Researcher: The target is the flagellar FliJ protein from Palleronia: MNHKQLEDLADIAGVISDRELSKVRVIMAEMARLRSEIAEIQDQRAARQADAALDLARVSGAEMAWMAATEERLRVLQSQHARLRAGHEQVLDVARKAFGRADVARRLAEGAGKRR

The starting minibinder is: MFDKKEKKNLKNIARVGTKMDDIDPEEIIELIFDLANFIVNAKKKSKNKKEKKKLAKKFEKKIKKKFKKSPNAESYKILTELVIAAIKKILFK

Predicted structure:
Amino acid sequence: MNHKQLEDLADIAGVISDRELSKVRVIMAEMARLRSEIAEIQDQRAARQADAALDLARVSGAEMAWMAATEERLRVLQSQHARLRAGHEQVLDVARKAFGRADVARRLAEGAGKRR
Amino acid sequence: MFDKKEKKNLKNIARVGTKMDDIDPEEIIELIFDLANFIVNAKKKSKNKKEKKKLAKKFEKKIKKKFKKSPNAESYKILTELVIAAIKKILFK
Repeated sequence: MNHKQLEDLADIAGVISDRELSKVRVIMAEMARLRSEIAEIQDQRAARQADAALDLARVSGAEMAWMAATEERLRVLQSQHARLRAGHEQVLDVARKAFGRADVARRLAEGAGKRR
Repeated sequence: MFDKKEKKNLKNIARVGTKMDDIDPEEIIELIFDLANFIVNAKKKSKNKKEKKKLAKKFEKKIKKKFKKSPNAESYKILTELVIAAIKKILFK
């Protein structure tokens, strides 16, 4: 197989690899979004807990209900993030293998172009 | 470089294969390389159509055997049929 034919194959393999890397980026973006939402809620909780500690007379049934709802929301978000993390590891493994195969193809094409 | 017909068939196999969620993309890359190598070698024997046909049947059998061990046999059957069609279009017209 000559240099130009190997370049054609490396191009096709590269498109396949790039497609798999795009899937990884999508999952990473959703995980980052969930982490940001979790962090925001944790900050809100910490601020409210600090206020309650400074003024115990302000603790009410509405505040207790908000704390309970907030804990439930955090648990749901953290569960969603954990599931995405598990799926991310699988998609990342697939992408690494596809990239490795495409990289071998590229190196073969480069080697054929440099032989003399 | 591969001619227009050869590239079209190789790209079509890549395109169909990557849409199959049950096949690893690295296997699609390997299949494309195996087919491309076969086409190059078979064209070197262009003066002997009978030998070319014999080589094609041997390659097709090898691909079928490789995919028979996979739990996703239906997807691999479709890809195998695309490979066979590509060989016909490229080598035997």

Modeller: Every structure and binding outcome here is a computed prediction, not a measurement.

Researcher: Is predicted binding up, down or flat after changing binder alanine 36 to glycine?

Modeller: Up. Ala36, in the binder's second helix, rests against target Leu9. Glycine only grazes target Leu9 and Met1, and binder Phe2 loses its contact with that methionine. Removing the methyl group may ease a tight fit, though the contacts alone don't explain the gain. This candidate becomes the current lead.

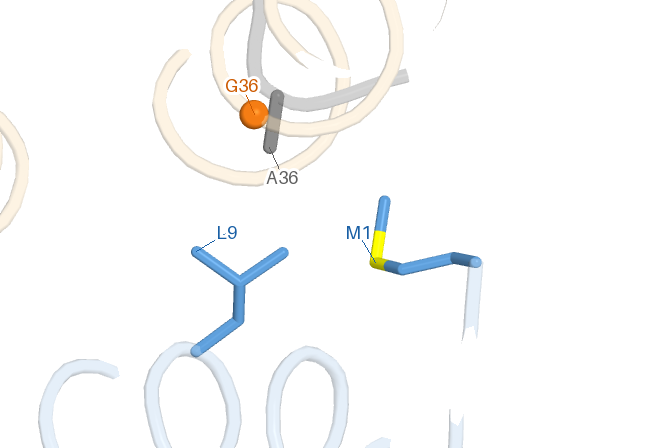
Alanine 36 to glycine near target Met1 and Leu9, with the old side chain gray, the replacement orange and target residues blue. These views use one predicted model apiece and draw its polar contacts as dashes; the text goes by what most predictions agree on, which may be fewer bonds.

Researcher: What happens when the binder carries isoleucine 28 to leucine, isoleucine 29 to leucine and isoleucine 32 to leucine?

Modeller: Predicted binding deteriorates sharply, so the current lead stays. Along the second helix, positions 28 and 32 still meet target Ile16 and Ile12, respectively. Position 29 keeps target Ala13 and Ile16 but trades Arg101 for Ala98. Since leucine is similarly hydrophobic, and contacts even form elsewhere, isoleucine's branching may matter at one or more of these sites.

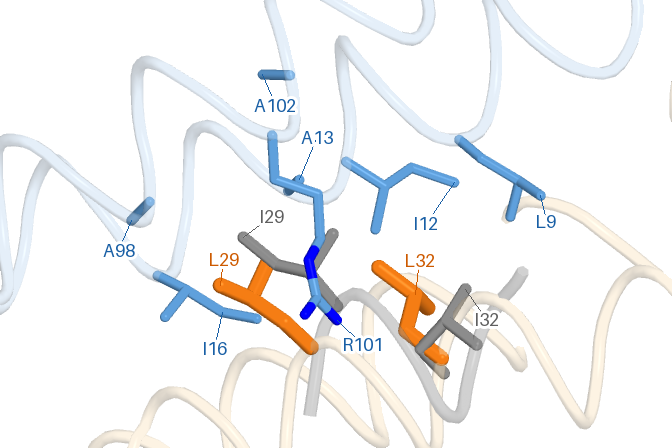
Isoleucines 29 and 32 to leucine, near target Ile12, Ala13, Ile16, Ala98 and Arg101.

Researcher: With methionine 1 to leucine, phenylalanine 2 to asparagine and glycine 36 to phenylalanine, does the binder retain less predicted affinity than the current lead?

Modeller: Yes, far less. In the lead's opening loop, Met1 touches target Lys4, and Phe2 lies against target Gln5, Asp8 and Leu9. The candidate cannot be placed reliably, so its contacts are unknown. Losing the ring at position 2 or crowding target Leu9 from position 36 could be responsible.

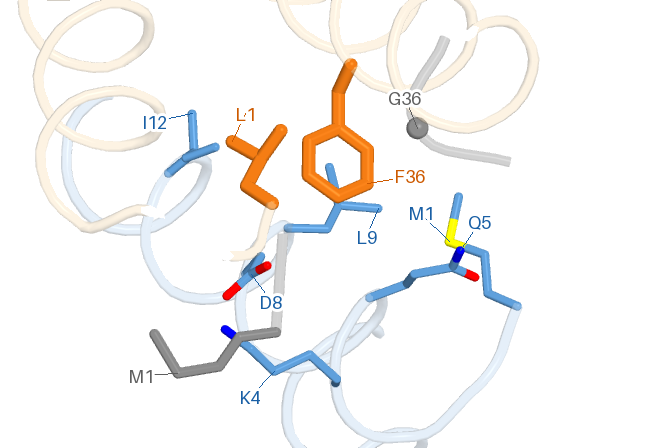
Glycine 36 to phenylalanine and methionine 1 to leucine, near target Met1, Lys4 and Leu9.

Researcher: Do threonine 18 to phenylalanine, glutamate 26 to arginine and asparagine 37 to threonine undermine what the current lead does well?

Modeller: Yes, they are predicted to undermine it severely. Binder Thr18 touches target Ile16 and hydrogen-bonds to Arg19, while binder Glu26 meets target Lys97 and binder Asn37 meets target Met1. No dependable arrangement emerges afterward. A positive charge beside target Lys97 is one plausible problem, and the bulky ring is another.

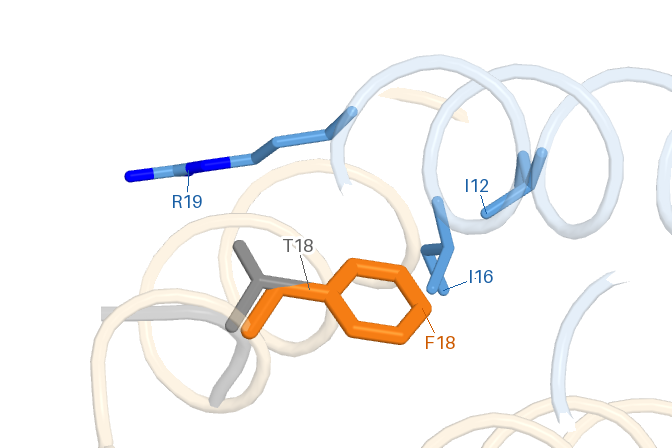
Threonine 18 to phenylalanine, overlaid on the earlier design's pose beside target Ile12, Ile16 and Arg19.

Researcher: Are arginine 15 to lysine, lysine 19 to tyrosine and isoleucine 28 to phenylalanine likely to be harmful?

Modeller: Yes, very harmful to predicted binding. Binder positions 15 and 19 only brush target Arg19 beforehand; Tyr19 still does, while Lys15 has no lasting contact. Phe28 keeps the contact with target Ile16. Binder Asp21 gains a salt bridge to target Lys23, but Thr18 loses its hydrogen bond to target Arg19 and Ile32 leaves target Ile12, suggesting a disturbed fit.

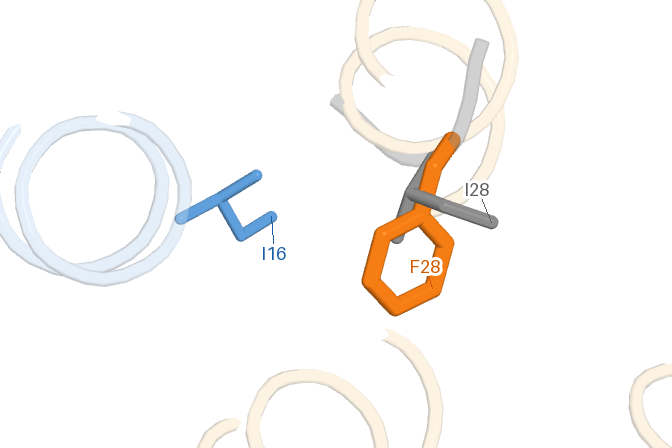
Isoleucine 28 to phenylalanine beside target Ile16.

Researcher: Up, down or flat after isoleucine 29 to methionine?

Modeller: Predicted binding is flat, so the current lead keeps Ile29. That residue sits against target Ala13, Ile16 and Arg101. The longer, flexible methionine also reaches target Ser17, Ala98 and Ala102. The cost of ordering a flexible chain may offset its wider reach.

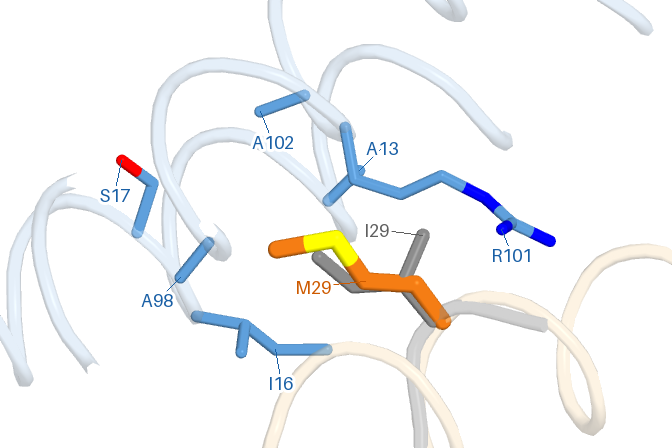
Isoleucine 29 to methionine among target Ala13, Ile16, Ser17, Ala98, Arg101 and Ala102.

Researcher: What happens with methionine 1 to serine, glutamate 26 to asparagine and glutamate 30 to aspartate?

Modeller: Binding is predicted to improve. Binder Glu26 simply leans on target Lys97. Asn26 keeps that contact, settles against target Ala98 and Arg101, and hydrogen-bonds to Arg101 and the backbone of target Val94 and Ala98. Binder Glu30 has no steady partner, whereas Asp30 forms a salt bridge with target Arg101. Ser1 still touches target Lys4. The shorter polar side chains seem to suit the area around that arginine, though no replacement is tested alone. All three join Gly36 in the current lead.

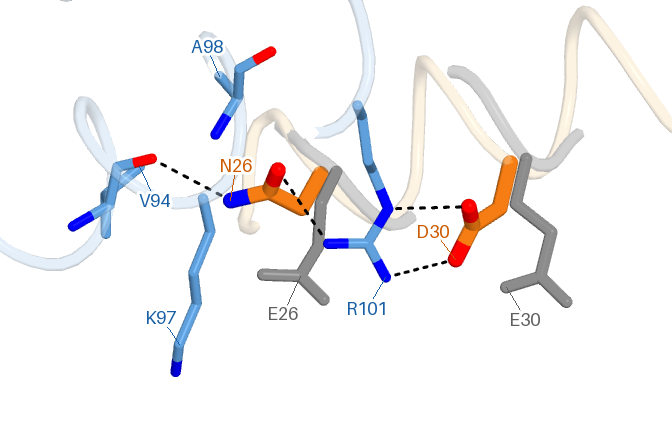
Glutamate 26 to asparagine and glutamate 30 to aspartate, near target Val94, Lys97, Ala98 and Arg101.

Researcher: Does a candidate with leucine 10 to phenylalanine, lysine 11 to leucine and isoleucine 32 to tryptophan retain less predicted affinity?

Modeller: Yes, much less. Binder Lys11 and Ile32 both press on target Ile12, and binder Leu10 skims target Leu9 and Ile12. The candidate has no trustworthy placement. Two large rings may overfill this space, even though the surface is hydrophobic.

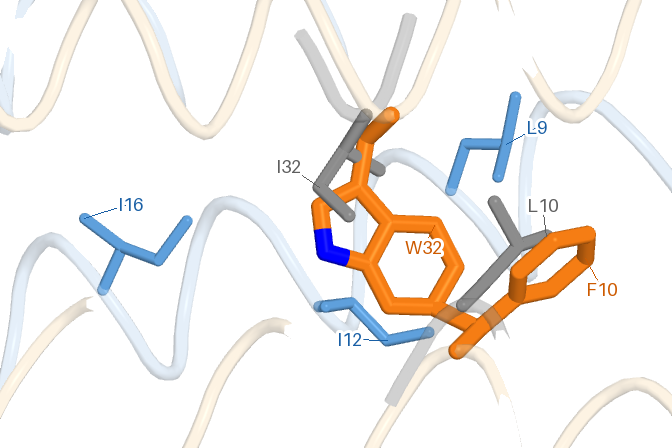
Isoleucine 32 to tryptophan and leucine 10 to phenylalanine, near target Leu9, Ile12 and Ile16.

Researcher: Does isoleucine 28 to phenylalanine, by itself, undermine the current lead?

Modeller: Yes, it weakens predicted binding. Binder Ile28 now only grazes target Ile16, while phenylalanine makes fuller contact with it. That looks attractive for a hydrophobic pair, so the contacts don't explain the decline.

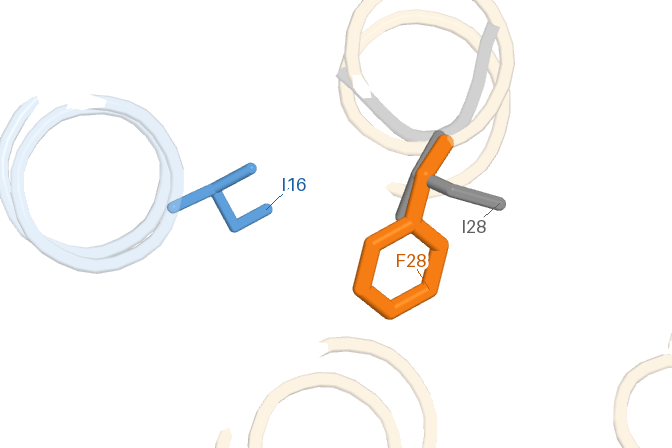
Isoleucine 28 to phenylalanine next to target Ile16.

Researcher: Are phenylalanine 2 to alanine, lysine 7 to arginine and alanine 14 to leucine likely to do harm?

Modeller: Yes, the predicted harm is large. Target Asp8 is held by a backbone hydrogen bond from binder Phe2 and a salt bridge from binder Lys7, while binder Ala14 lightly touches target Ile12 and Ile16. The candidate's position is uncertain. Arginine preserves the charge, so the missing ring or added bulk at position 14 seems a likelier cause.

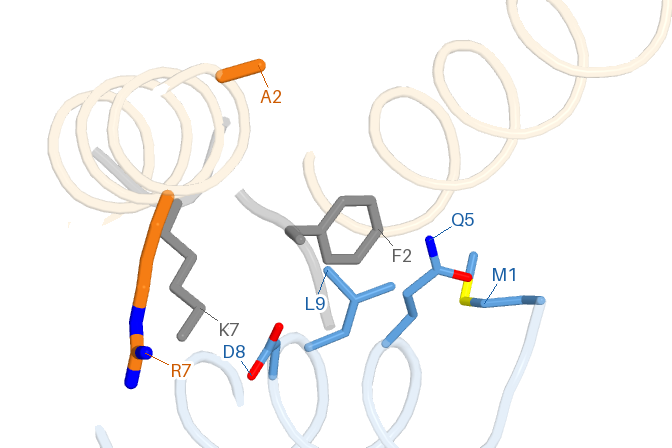
Phenylalanine 2 to alanine and lysine 7 to arginine, overlaid on the earlier pose near target Gln5, Asp8 and Leu9.

Researcher: Up, down or flat after phenylalanine 2 to tyrosine, lysine 7 to methionine and alanine 14 to lysine?

Modeller: Far down in the prediction, again with no reliable bound arrangement. Tyrosine keeps a ring, but methionine cannot form a salt bridge with target Asp8, and lysine brings bulk and charge toward target Ile12 and Ile16. Their effects cannot be separated here.

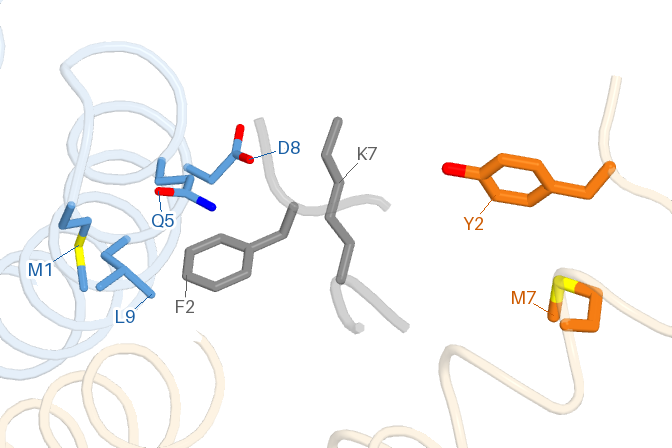
Phenylalanine 2 to tyrosine and lysine 7 to methionine, overlaid on the earlier pose near target Gln5, Asp8 and Leu9.

Researcher: What happens with just alanine 14 to arginine?

Modeller: Predicted binding deteriorates greatly. Alanine, in the binder's first helix, sits lightly against target Ile12 and Ile16; with arginine, no convincing complex emerges. The candidates carrying leucine or lysine here also fare badly, which suggests that space is limited whatever the charge.

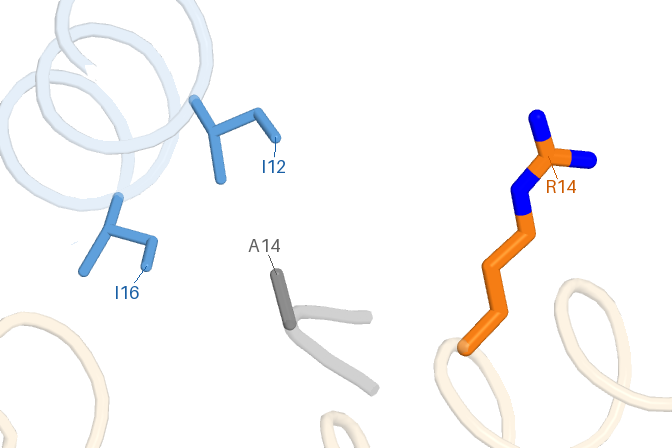
Alanine 14 to arginine, overlaid on the earlier pose beside target Ile12 and Ile16.

Researcher: With lysine 19 to asparagine, asparagine 26 to valine and isoleucine 28 to phenylalanine, does the binder retain less predicted affinity?

Modeller: No, about the same, and the current lead stays. Val26 touches target Lys97 and Arg101 without asparagine's hydrogen bonds, Phe28 leans on target Ile16, and position 19 still skims target Arg19. Binder Pro25 takes over target Ala98 from Ile29, and binder Asp21 pairs with target Lys23. Since Phe28 alone is unfavorable, something here apparently compensates.

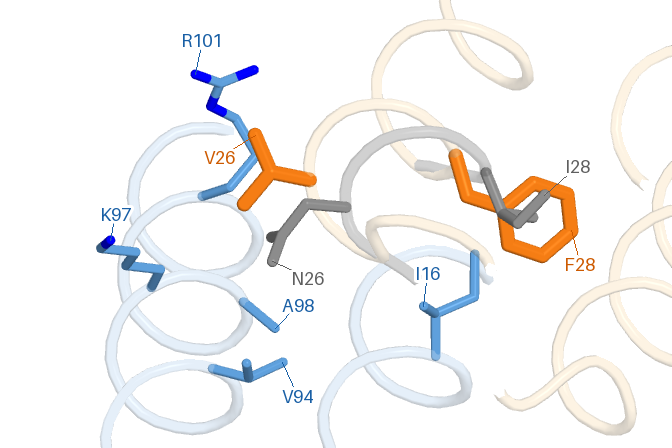
Asparagine 26 to valine and isoleucine 28 to phenylalanine, near target Ile16, Lys97 and Arg101.

Researcher: Do lysine 11 to leucine, asparagine 26 to aspartate and asparagine 37 to glutamate undermine the current lead?

Modeller: Yes, modelled binding falls. Binder positions 11 and 37 keep their respective partners, target Ile12 and Met1. Asp26 loses the hydrogen bonds and, despite its complementary charge, hardly reaches target Lys97 and Arg101. Binder Ile29 also leaves target Ala98, and Val40 leaves target Met1, though contacts form elsewhere. The Val26 candidate holds level without those hydrogen bonds, so their loss may be only part of the cause.

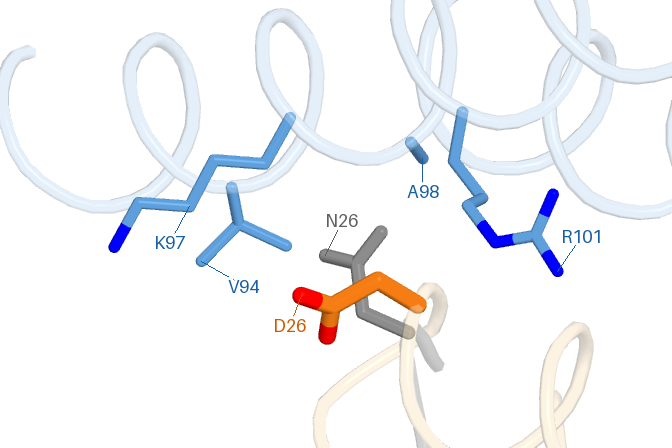
Asparagine 26 to aspartate near target Val94, Lys97, Ala98 and Arg101.

Researcher: Are lysine 7 to tyrosine, isoleucine 29 to valine and isoleucine 32 to leucine likely to be harmful?

Modeller: Yes, weaker binding is expected. Tyr7 touches target Asp8 and Ile12 but gives up the salt bridge. The shorter Val29 keeps target Ala13 and Ile16 while losing Ala98 and Arg101, and Leu32 only brushes target Leu9, Ile12 and Ile16. Binder Asn26 also loses hydrogen bonds to target Val94 and Arg101, suggesting a generally looser fit.

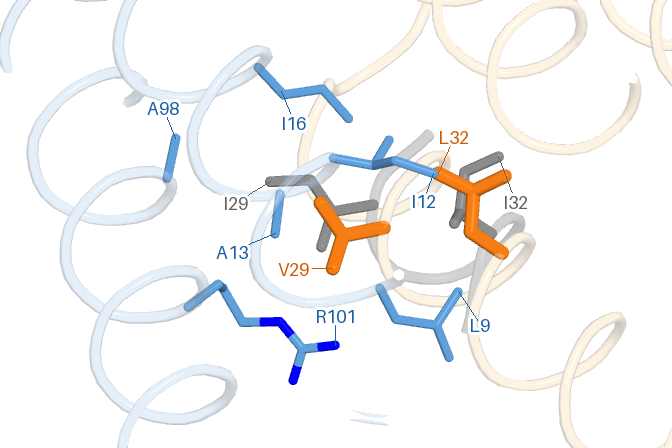
Isoleucine 29 to valine and isoleucine 32 to leucine, near target Ile12, Ala13, Ile16, Ala98 and Arg101.

Researcher: Up, down or flat after phenylalanine 2 to leucine?

Modeller: Predicted binding is far down. Leucine keeps target Leu9 but loses Gln5 and Asp8, including the backbone hydrogen bond. Contacts shift elsewhere too, with binder Val40 leaving target Met1. The broad ring probably helps seat the binder's loop against the target helix.

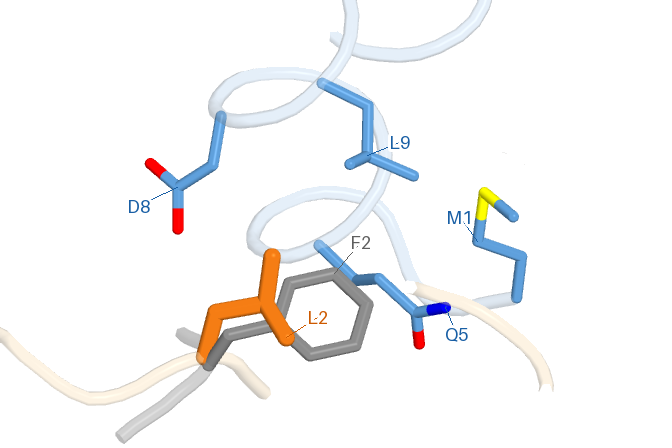
Phenylalanine 2 to leucine near target Met1, Gln5, Asp8 and Leu9.

Researcher: What happens when the binder carries threonine 18 to isoleucine?

Modeller: Predicted binding stays about level, so Thr18 remains. Both residues lie against target Ile16 and Arg19 and make a backbone hydrogen bond with that arginine. Their shared branched shape appears sufficient without threonine's hydroxyl.

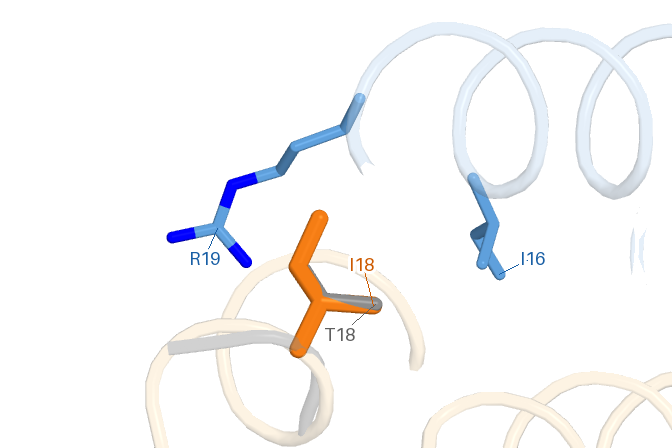
Threonine 18 to isoleucine beside target Ile16 and Arg19.

Researcher: Which design is best overall?

Modeller: The one combining alanine 36 to glycine, methionine 1 to serine, glutamate 26 to asparagine and glutamate 30 to aspartate. It is predicted to bind far better than the start, with a confidently modelled interface. Its sequence is: SFDKKEKKNLKNIARVGTKMDDIDPNEIIDLIFDLGNFIVNAKKKSKNKKEKKKLAKKFEKKIKKKFKKSPNAESYKILTELVIAAIKKILFK

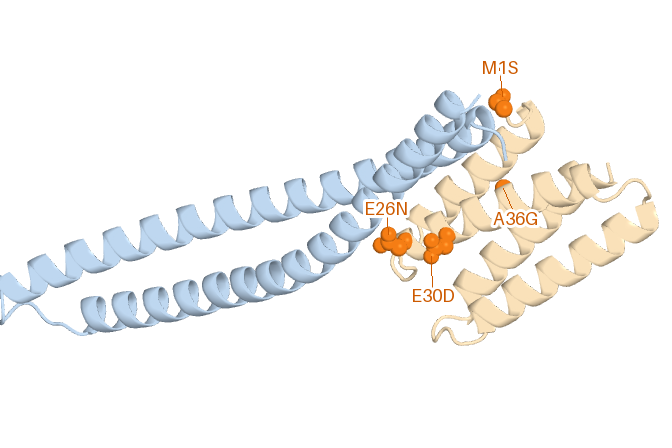
The whole final complex, with the target pale blue, the binder pale orange and side chains that differ from the start as orange spheres.

Researcher: What does this target want from a binder?

Modeller: The predictions favor closely fitted hydrophobic cover over target Leu9, Ile12, Ala13 and Ile16, supplied by binder Ile29, Ile32 and Phe33, although position 33 is never varied. Methionine is tolerated at binder position 29, and threonine or isoleucine serves at 18. Around target Asp8, they favor phenylalanine at binder position 2 and a positive lysine at 7. Near target Arg101, they favor the short polar pair of binder Asn26 and Asp30, though valine at 26 keeps pace in one combination.

They also favor keeping binder positions 14 and 36 small, as alanine and glycine. They argue against removing the ring at position 2, introducing phenylalanine alone at 28 and, less certainly, crowding target Ile12 with large rings or exchanging the second helix's interface isoleucines for leucines together.